# Substitutions in a minibinder against a DUF732 domain-containing protein

The target was a DUF732 domain-containing protein from Synechococcales, possibly just one domain of it.

Target sequence: MAAVITLAGGHGTALAASPLLESVKQNPQVAKSLCNELRQLNGQGIRSTSPQAIAMVAQRQNISLADAEIVTTYVVGLHCPDVR

Starting binder: DEALRELRRILEEYDDLEDEVRFALEELRSGGLKSKYDTASYFLIEAFLELKDRFAAAVREGDPERAEDYAHALKNFRRKIQRVIRFFRRFLR

The two are predicted to dock like this:
């Protein structure tokens, strides 16, 4: 059964719920920490929706860019809507 | 208040989107949440609905600063939610 010779491809066919996203929902202290980081970026003129902010969140939280985008959107919307 | 009238107008723009989001949420609940696609979409949809409820409450309470914050956050959710709904439209029909 070798009909698909290159089965090894990118497997980002779905945005999976990350352990960090579930942790943010269950632990307000995680959300507060992320909010503070995002506020610091806002103080530097960096919006939370920018690719730069998402990349930094992904690096700081050691998560994928896709997970960082979801986590950032969720945290800002529900825990710190003042963040831009 | 001029700010509250504008915020109420913005809130009304989300009514049609909320209807689409609630339809998508029912499809996700009916199909279960075992798929990776469903889990991420579920979190975004629930966050959007909660955020809209908070926006509506702030407008009702006459708190334009809080309402504006929620309206700004909803703008970020709108793009992501519209992508989720577009994906479901291909799946549903």
């Amino acid at each position: 059964m070798a009909a698909v010779i290159t089965l090894a491809g990118g497997h980002g066919t779905a945005l999976a719920a990350s352990p960090l996203l579930e942790s943010v929902k269950q632990n307000p202290q995680v959300a507060k920490s992320l909010c503070n980081e995002l506020r610091q970026l806002n103080g530097q003129g960096i919006r939370s929706t920018s690719p730069q902010a998402i990349a930094m969140v992904a690096q700081r939280q050691n998560i994928s860019l896709a997970d960082a985008e979801i986590v950032t959107t969720y945290v800002v919307g529900l825990h710190c809507p003042d963040v831009r | 208040d001029e700010a509250l009238r504008e915020l109420r107008r913005i809130l009304e723009e989300y009514d049609d989107l909320e209807d689409e989001v609630r339809f998508a949420l029912e499809e996700l609940r009916s199909g279960g949440l075992k798929s990776k696609y469903d889990t991420a979409s579920y979190f975004l949809i629930e966050a959007f609905l909660e955020l809209k409820d908070r926006f509506a409450a702030a407008v009702r309470e006459g708190d334009p600063e809080r309402a504006e914050d929620y309206a700004h956050a909803l703008k970020n959710f709108r793009r992501k939610i519209q992508r989720v709904i577009r994906f479901f439209r291909r799946f549903l029909r």

All structures and changes in binding described here were predicted by computation, not measured.

## Round 1: p.Ala47Phe + p.Arg54Tyr

On the binder's second helix, Ala47 lay against target Tyr74, and Arg54 hydrogen-bonded to the backbone of target Leu78. The variant ranked lower than the start, which remained the working design. It could not be placed reliably on the target. Phenylalanine may have been too bulky, or tyrosine unable to replace arginine's hydrogen bond.

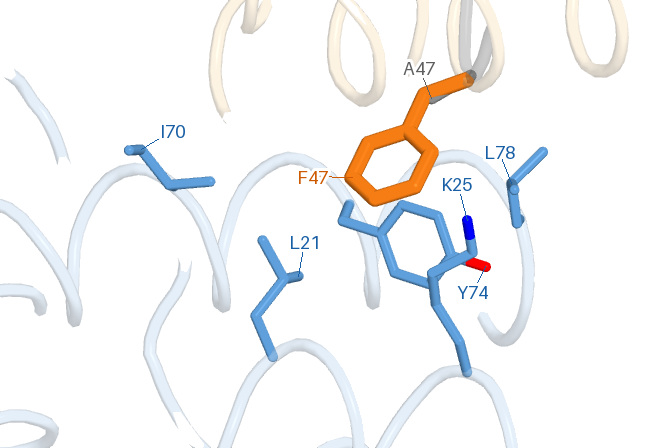
Binder p.Ala47Phe overlaid on the earlier pose, old side chain gray and new orange, with target Leu21, Lys25, Ile70, Tyr74 and Leu78 in blue. Dashes in these pictures mark polar contacts in a single prediction; the text follows the consensus of the predictions, so the two can differ.

## Round 2: p.Glu50Leu + p.Arg54Lys

Binder Glu50 and Arg54, a helical turn apart, both met target Leu78. Replacing them lowered the ranking and left the binding geometry uncertain. Leucine would seem a natural partner for that hydrophobic residue, so the shorter reach of lysine may have been the problem, though neither substitution was tested alone.

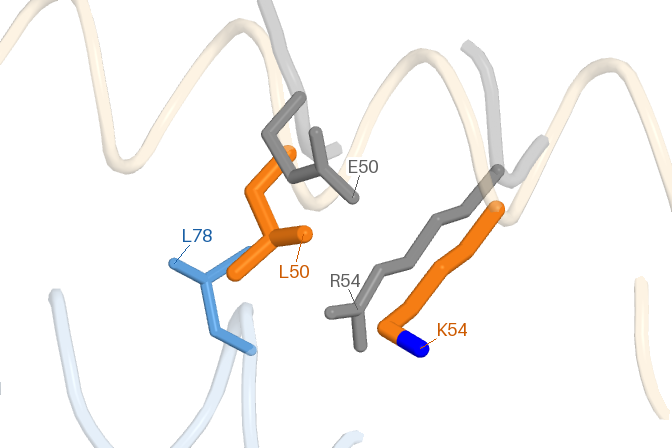
Binder p.Glu50Leu + p.Arg54Lys overlaid on the earlier pose, beside target Leu78.

## Round 3: p.Tyr37Asn + p.Glu68Met + p.Tyr70Trp

Tyr70, on the binder's third helix, rested against target Pro81, while binder Tyr37 and Glu68 had no lasting contacts. This combination ranked lower. No dependable complex emerged to explain why, although the larger tryptophan may have disturbed a favorable fit between an aromatic ring and proline.

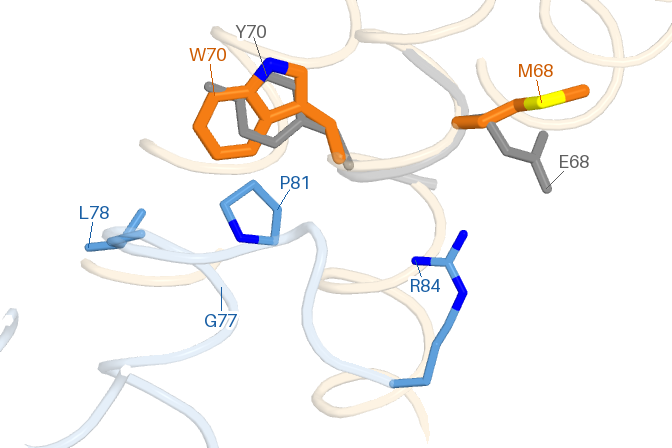
Binder p.Tyr70Trp + p.Glu68Met overlaid on the earlier pose, with target Gly77, Leu78, Pro81 and Arg84.

## Round 4: p.Phe43Met + p.Glu68Asp + p.Asp69Phe

Binder Phe43 touched target Leu21, Glu22 and Lys25. Binder Asp69 met target Pro81 and Asp82 and formed a salt bridge with target Arg84, while neighboring Glu68 had no steady partner. The result ranked lower, with no trustworthy placement. Losing either the broad aromatic face or the acidic charge could account for that.

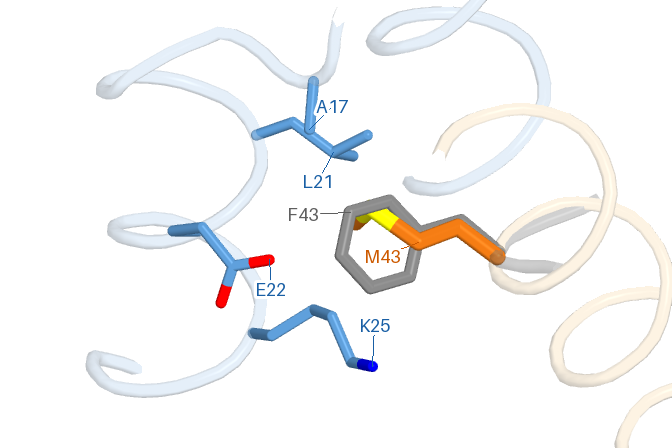
Binder p.Phe43Met overlaid on the earlier pose, with target Ala17, Leu21, Glu22 and Lys25.

## Round 5: p.Lys36Met + p.Ala40Met + p.Asp69Ile

Binder Lys36 contacted target Ala16, Ala40 grazed target Ile70, and Asp69 paired with target Arg84. The more hydrophobic variant ranked below the working design, and its position was unresolved. Isoleucine could not keep the salt bridge, a possible cost shared with round 4.

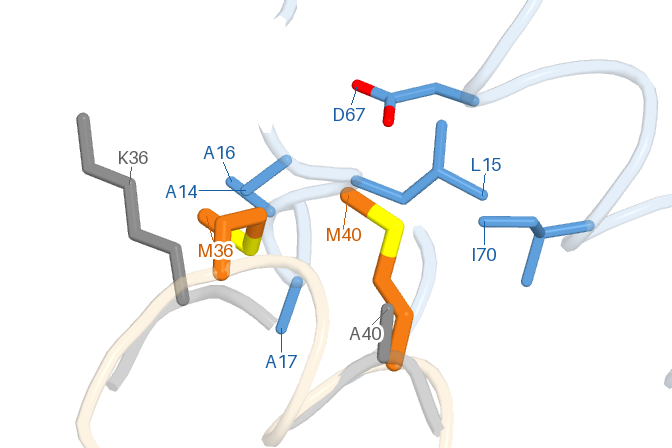
Binder p.Ala40Met + p.Lys36Met overlaid on the earlier pose, with target Ala14 to Ala17, Asp67 and Ile70.

## Round 6: p.Thr39Phe + p.Lys80Val

Thr39, on the binder's second helix, touched target Ala17. Lys80, on the third, lay along target Glu69 and Thr73, making a salt bridge with the glutamate. The pair ranked far higher and entered the working design.

In a shifted pose, Phe39 met target Pro19, and Val80 reached target Ile70 as well as Glu69 and Thr73. Target Asp67 gained a salt bridge from binder Lys36 and a hydrogen bond from binder Tyr37. Better nonpolar packing and these polar links probably outweighed the lost lysine charge, but the credit could not be divided between the substitutions.

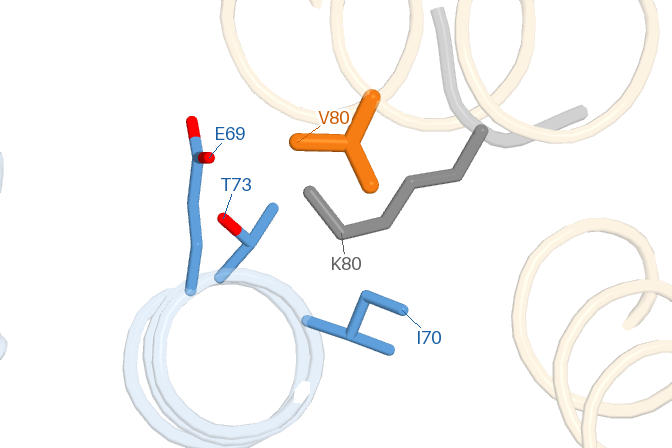
Binder p.Lys80Val with target Glu69, Ile70 and Thr73.

## Round 7: p.Gly31Arg + p.Ala47Gly + p.Leu51Thr

Binder Ala47 now touched target Tyr74 and Leu78, and Leu51 covered target Gly77 and Leu78. Gly31, in the binder's first helix, had no regular contact. The variant ranked about the same and was not kept.

Arg31 found no partner, and Gly47 and Thr51 only brushed the target. The binder moved, losing its links to target Asp67 but bringing Phe43 against target Ile70 and Tyr74, which may have compensated.

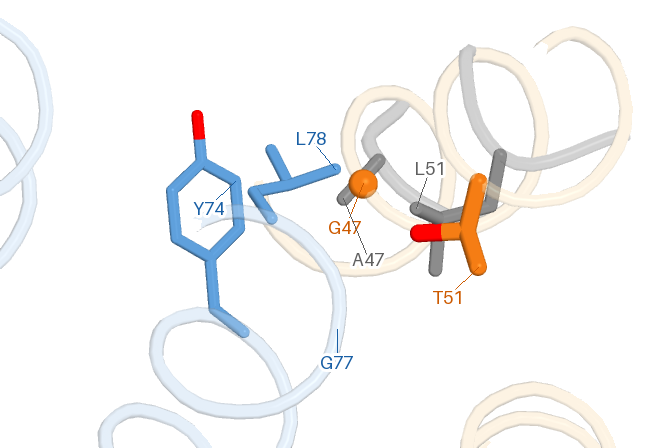
Binder p.Ala47Gly + p.Leu51Thr with target Tyr74, Gly77 and Leu78.

## Round 8: p.Leu33Val + p.Leu44Phe

Binder Leu44, on the second helix, sat against target Ile70 and Tyr74, while Leu33 lay in a binder loop without steady contact. The ranking fell. Val33 stayed unengaged and Phe44 added target Thr73, but the pose changed and the links to target Asp67 disappeared. The larger ring may have pushed the helix out of position.

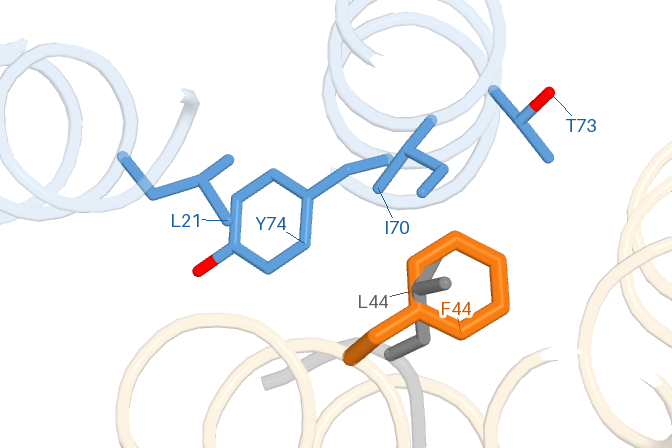
Binder p.Leu44Phe with target Leu21, Ile70, Thr73 and Tyr74.

## Round 9: p.Ala47Trp + p.Arg54Tyr + p.Arg83Lys

Binder Ala47 faced target Tyr74 and Leu78, Arg54 held the latter's backbone, and Arg83 formed a salt bridge with target Glu69. This set ranked far lower and yielded no reliable complex. Crowding at position 47 was again plausible, but both aromatic replacements had come with p.Arg54Tyr, so the causes remained entangled.

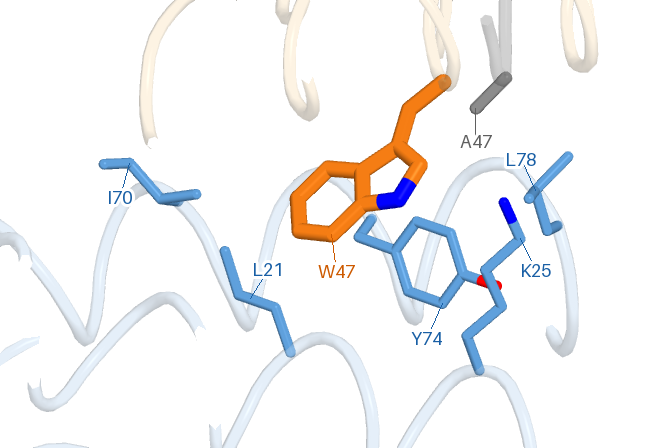
Binder p.Ala47Trp with target Leu21, Lys25, Ile70, Tyr74 and Leu78.

## Round 10: p.Leu51Ile + p.His72Tyr + p.Phe87Glu

Binder Leu51 contacted target Gly77 and Leu78. On the binder's third helix, His72 leaned on target Arg84, and Phe87 had no stable contact. The variant ranked higher, and all three substitutions were carried forward.

Ile51 and Tyr72 kept the same partners and Glu87 had none, so the contacts did not explain the gain. Isoleucine may have fitted more closely, tyrosine may have offered arginine a broader face, or glutamate may have suited an exposed site.

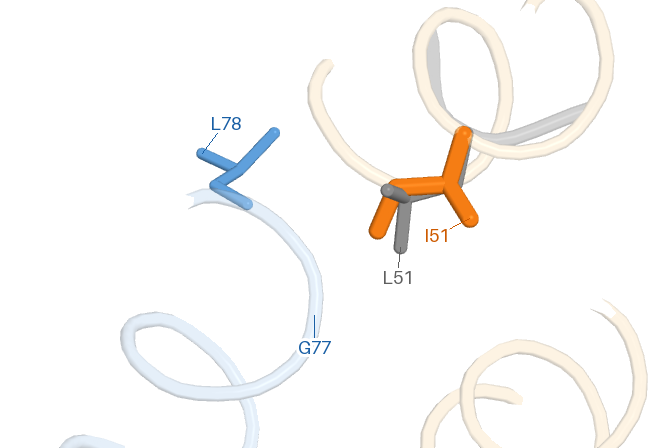
Binder p.Leu51Ile with target Gly77 and Leu78.

## Round 11: p.Asp1Ser + p.Ile51Thr + p.Phe91Leu

Binder Ile51 lay over target Gly77 and Leu78, whereas Asp1 and Phe91, toward the binder's ends, made no lasting contacts. The design ranked far lower. Thr51 scarcely reached its partners, and although binder Phe77 gained target Gly77, Tyr37 lost its hydrogen bond to target Asp67 and Leu44 left target Tyr74. Smaller, polar threonine may have covered the patch poorly, though round 7 had tolerated it in another setting.

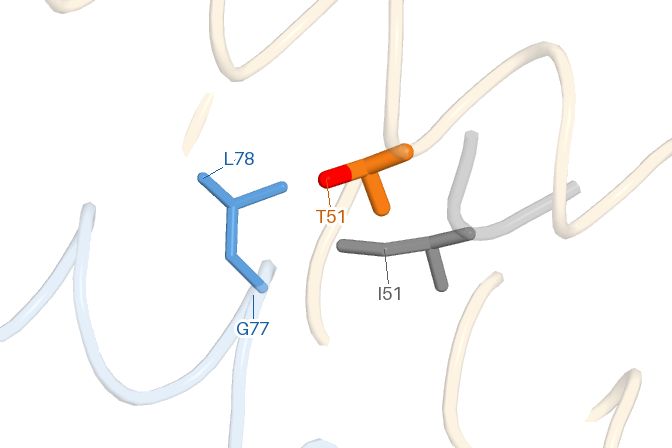
Binder p.Ile51Thr with target Gly77 and Leu78.

## Round 12: p.Ala47Gly + p.Phe91Leu

The methyl group of binder Ala47 met target Tyr74 and Leu78; binder Phe91 was outside the interface. Together the substitutions ranked lower. Gly47 kept only faint contact, binder Tyr37 lost target Ile70 and its bond to target Asp67, and binder Leu44 lost target Tyr74. Binder Lys36 picked up target Ala17, apparently too little to offset the looser packing.

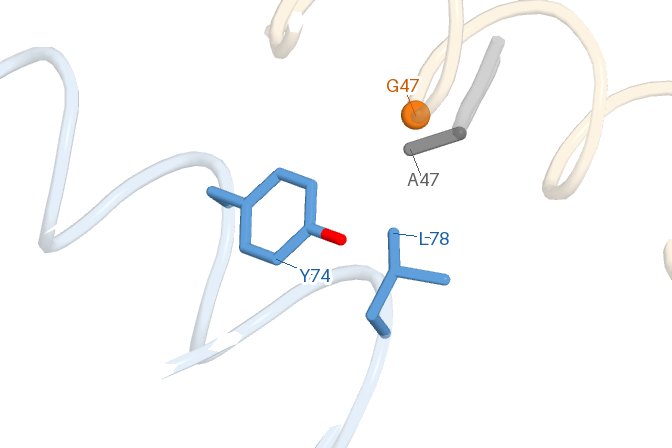
Binder p.Ala47Gly with target Tyr74 and Leu78.

## Round 13: p.Glu50Arg + p.Tyr70Arg

Binder Glu50 rested on target Leu78, and binder Tyr70 on target Pro81. With arginine at both sites, the ranking dropped sharply. Arg70 still met the proline, but Arg50 only skimmed target Tyr74 and Leu78. The binder shifted, gaining a hydrogen bond from Tyr72 to the backbone of target Arg84 while losing the same Tyr37 and Leu44 contacts as in round 12. Added positive charge may have suited this largely nonpolar surface poorly.

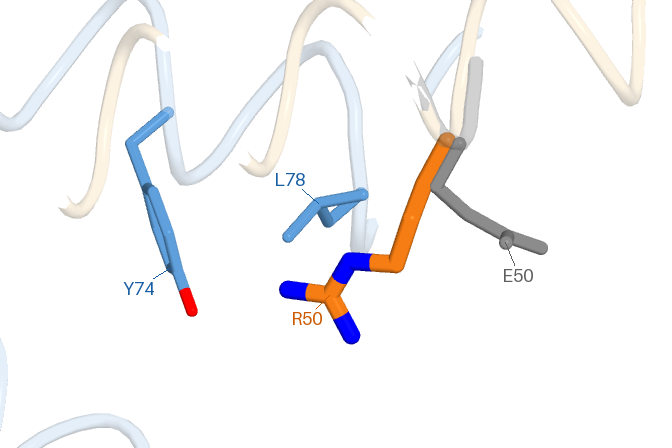
Binder p.Glu50Arg with target Tyr74 and Leu78, the old binder overlaid on the new pose.

## Round 14: p.Val80Ile + p.Arg83Leu

Binder Val80 nestled among target Glu69, Ile70 and Thr73, and binder Arg83 paired with that glutamate. The variant ranked lower. Ile80 retained valine's partners, while Leu83 had none, making the missing salt bridge the likeliest cause.

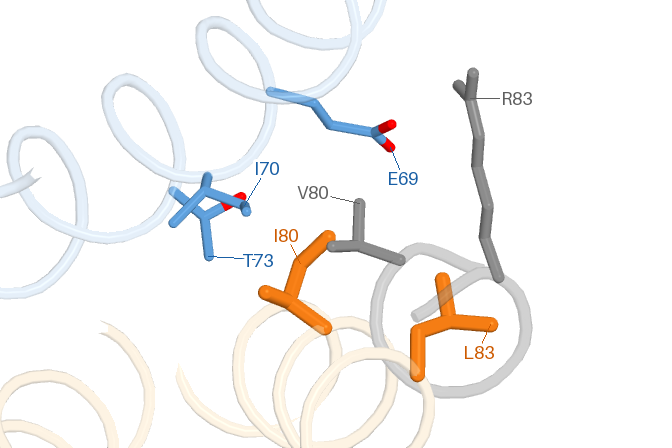
Binder p.Val80Ile + p.Arg83Leu with target Glu69, Ile70 and Thr73.

## Round 15: p.Lys36Ala + p.Glu50Pro + p.Val84Ile

Binder Lys36 paired with target Asp67, Glu50 touched target Leu78, and Val84 touched target Ile70. This trio ranked far below the working design. Ile84 kept its partner, Ala36 lost the salt bridge, and Pro50 made little contact.

In the altered pose, binder Phe39 reached target Ser18 and binder Tyr42 reached target Leu21 and Glu22, but binder Tyr37 and Phe43 lost contacts. Proline lacks a backbone hydrogen-bond donor and may have distorted the second helix, compounding the lost charge pair.

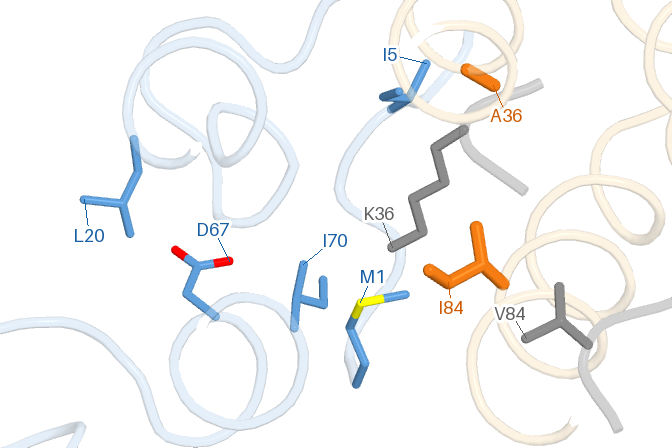
Binder p.Lys36Ala + p.Val84Ile with target Met1, Ile5, Leu20, Asp67 and Ile70.

## Round 16: p.Tyr42Ile + p.Ala47Gly

Binder Tyr42 had no persistent contact, while Ala47 adjoined target Tyr74 and Leu78. A lower ranking followed. Ile42 stayed unengaged, Gly47 hardly met the target, and binder Tyr37 and Leu44 lost contacts as in round 12. The repetition suggested that alanine's methyl group helped in this pose, even though the shifted pose of round 7 had managed without it.

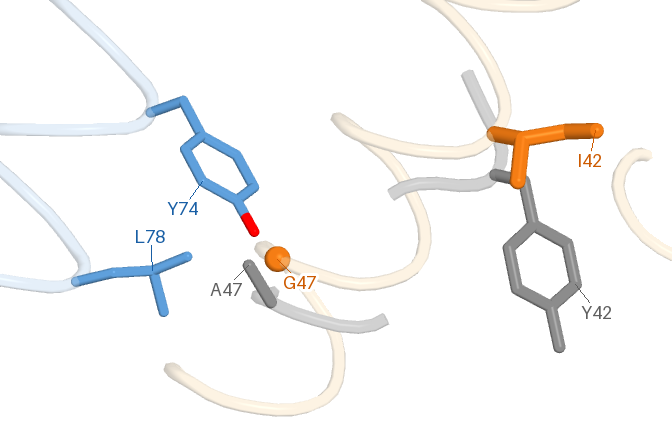
Binder p.Ala47Gly + p.Tyr42Ile with target Tyr74 and Leu78.

## Round 17: p.Ile51Thr + p.Phe91Leu

Binder Ile51 covered target Gly77 and Leu78, and binder Phe91 had no target partner. The pair ranked far lower, so the drop in round 11 had not required p.Asp1Ser.

Thr51 made only glancing contact. Binder Ala40 gained target Ile70 and binder Phe43 gained target Glu22 and Tyr74, but the Tyr37 and Leu44 losses recurred. Thinner hydrophobic cover probably mattered in this setting, although p.Phe91Leu, absent from round 7, could have contributed through the binder's own fold.

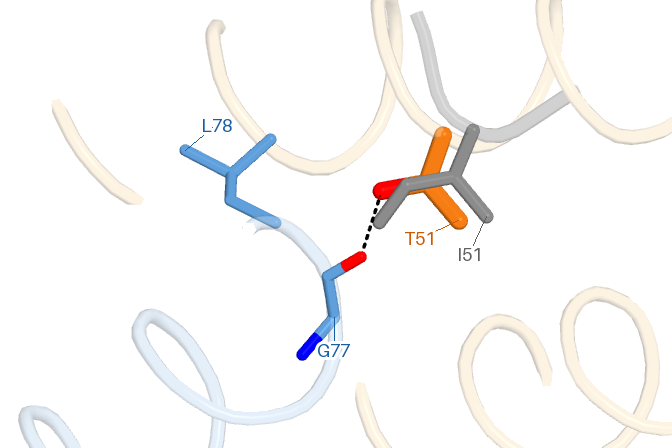
Binder p.Ile51Thr beside target Gly77 and Leu78.

## The resulting design and what this target wants

The best design came from round 10 and ranked far higher than the start. It carried p.Thr39Phe + p.Leu51Ile + p.His72Tyr + p.Lys80Val + p.Phe87Glu.

Final sequence: DEALRELRRILEEYDDLEDEVRFALEELRSGGLKSKYDFASYFLIEAFLEIKDRFAAAVREGDPERAEDYAYALKNFRRVIQRVIREFRRFLR

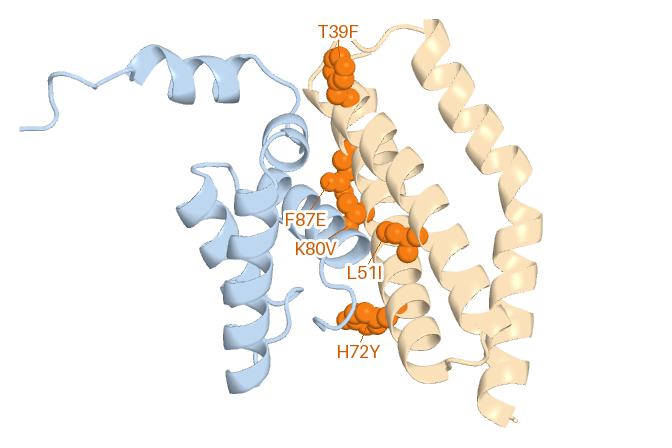
The final complex, target pale blue and binder pale orange, with side chains that differ from the start as orange spheres.

The predictions favored a closely fitted nonpolar center, with the binder's second and third helices covering target Ile70, Thr73, Tyr74, Gly77 and Leu78. On the binder, that meant small Ala47, aliphatic Leu44, Ile51, Val80 and Val84, and aromatic Phe77. Binder rings lined the edges: Phe39 and Phe43 near target Pro19, Tyr70 on target Pro81, and Tyr72 on target Arg84.

Around this center, the favored design matched charges: binder Lys36 with target Asp67, Glu46 with target Lys25, Asp69 with target Arg84, and Arg79 and Arg83 with target Glu69. Binder Tyr37 and Arg54 supplied hydrogen bonds to target Asp67 and the target Leu78 backbone, respectively.

The predictions disfavored variants with large rings at binder positions 44 or 47, proline or arginine at 50, or replacements for Arg54, Asp69 or Arg83. Glycine at 47 and threonine at 51 were at best tolerated. Because substitutions always came in groups, each of these preferences remained an inference.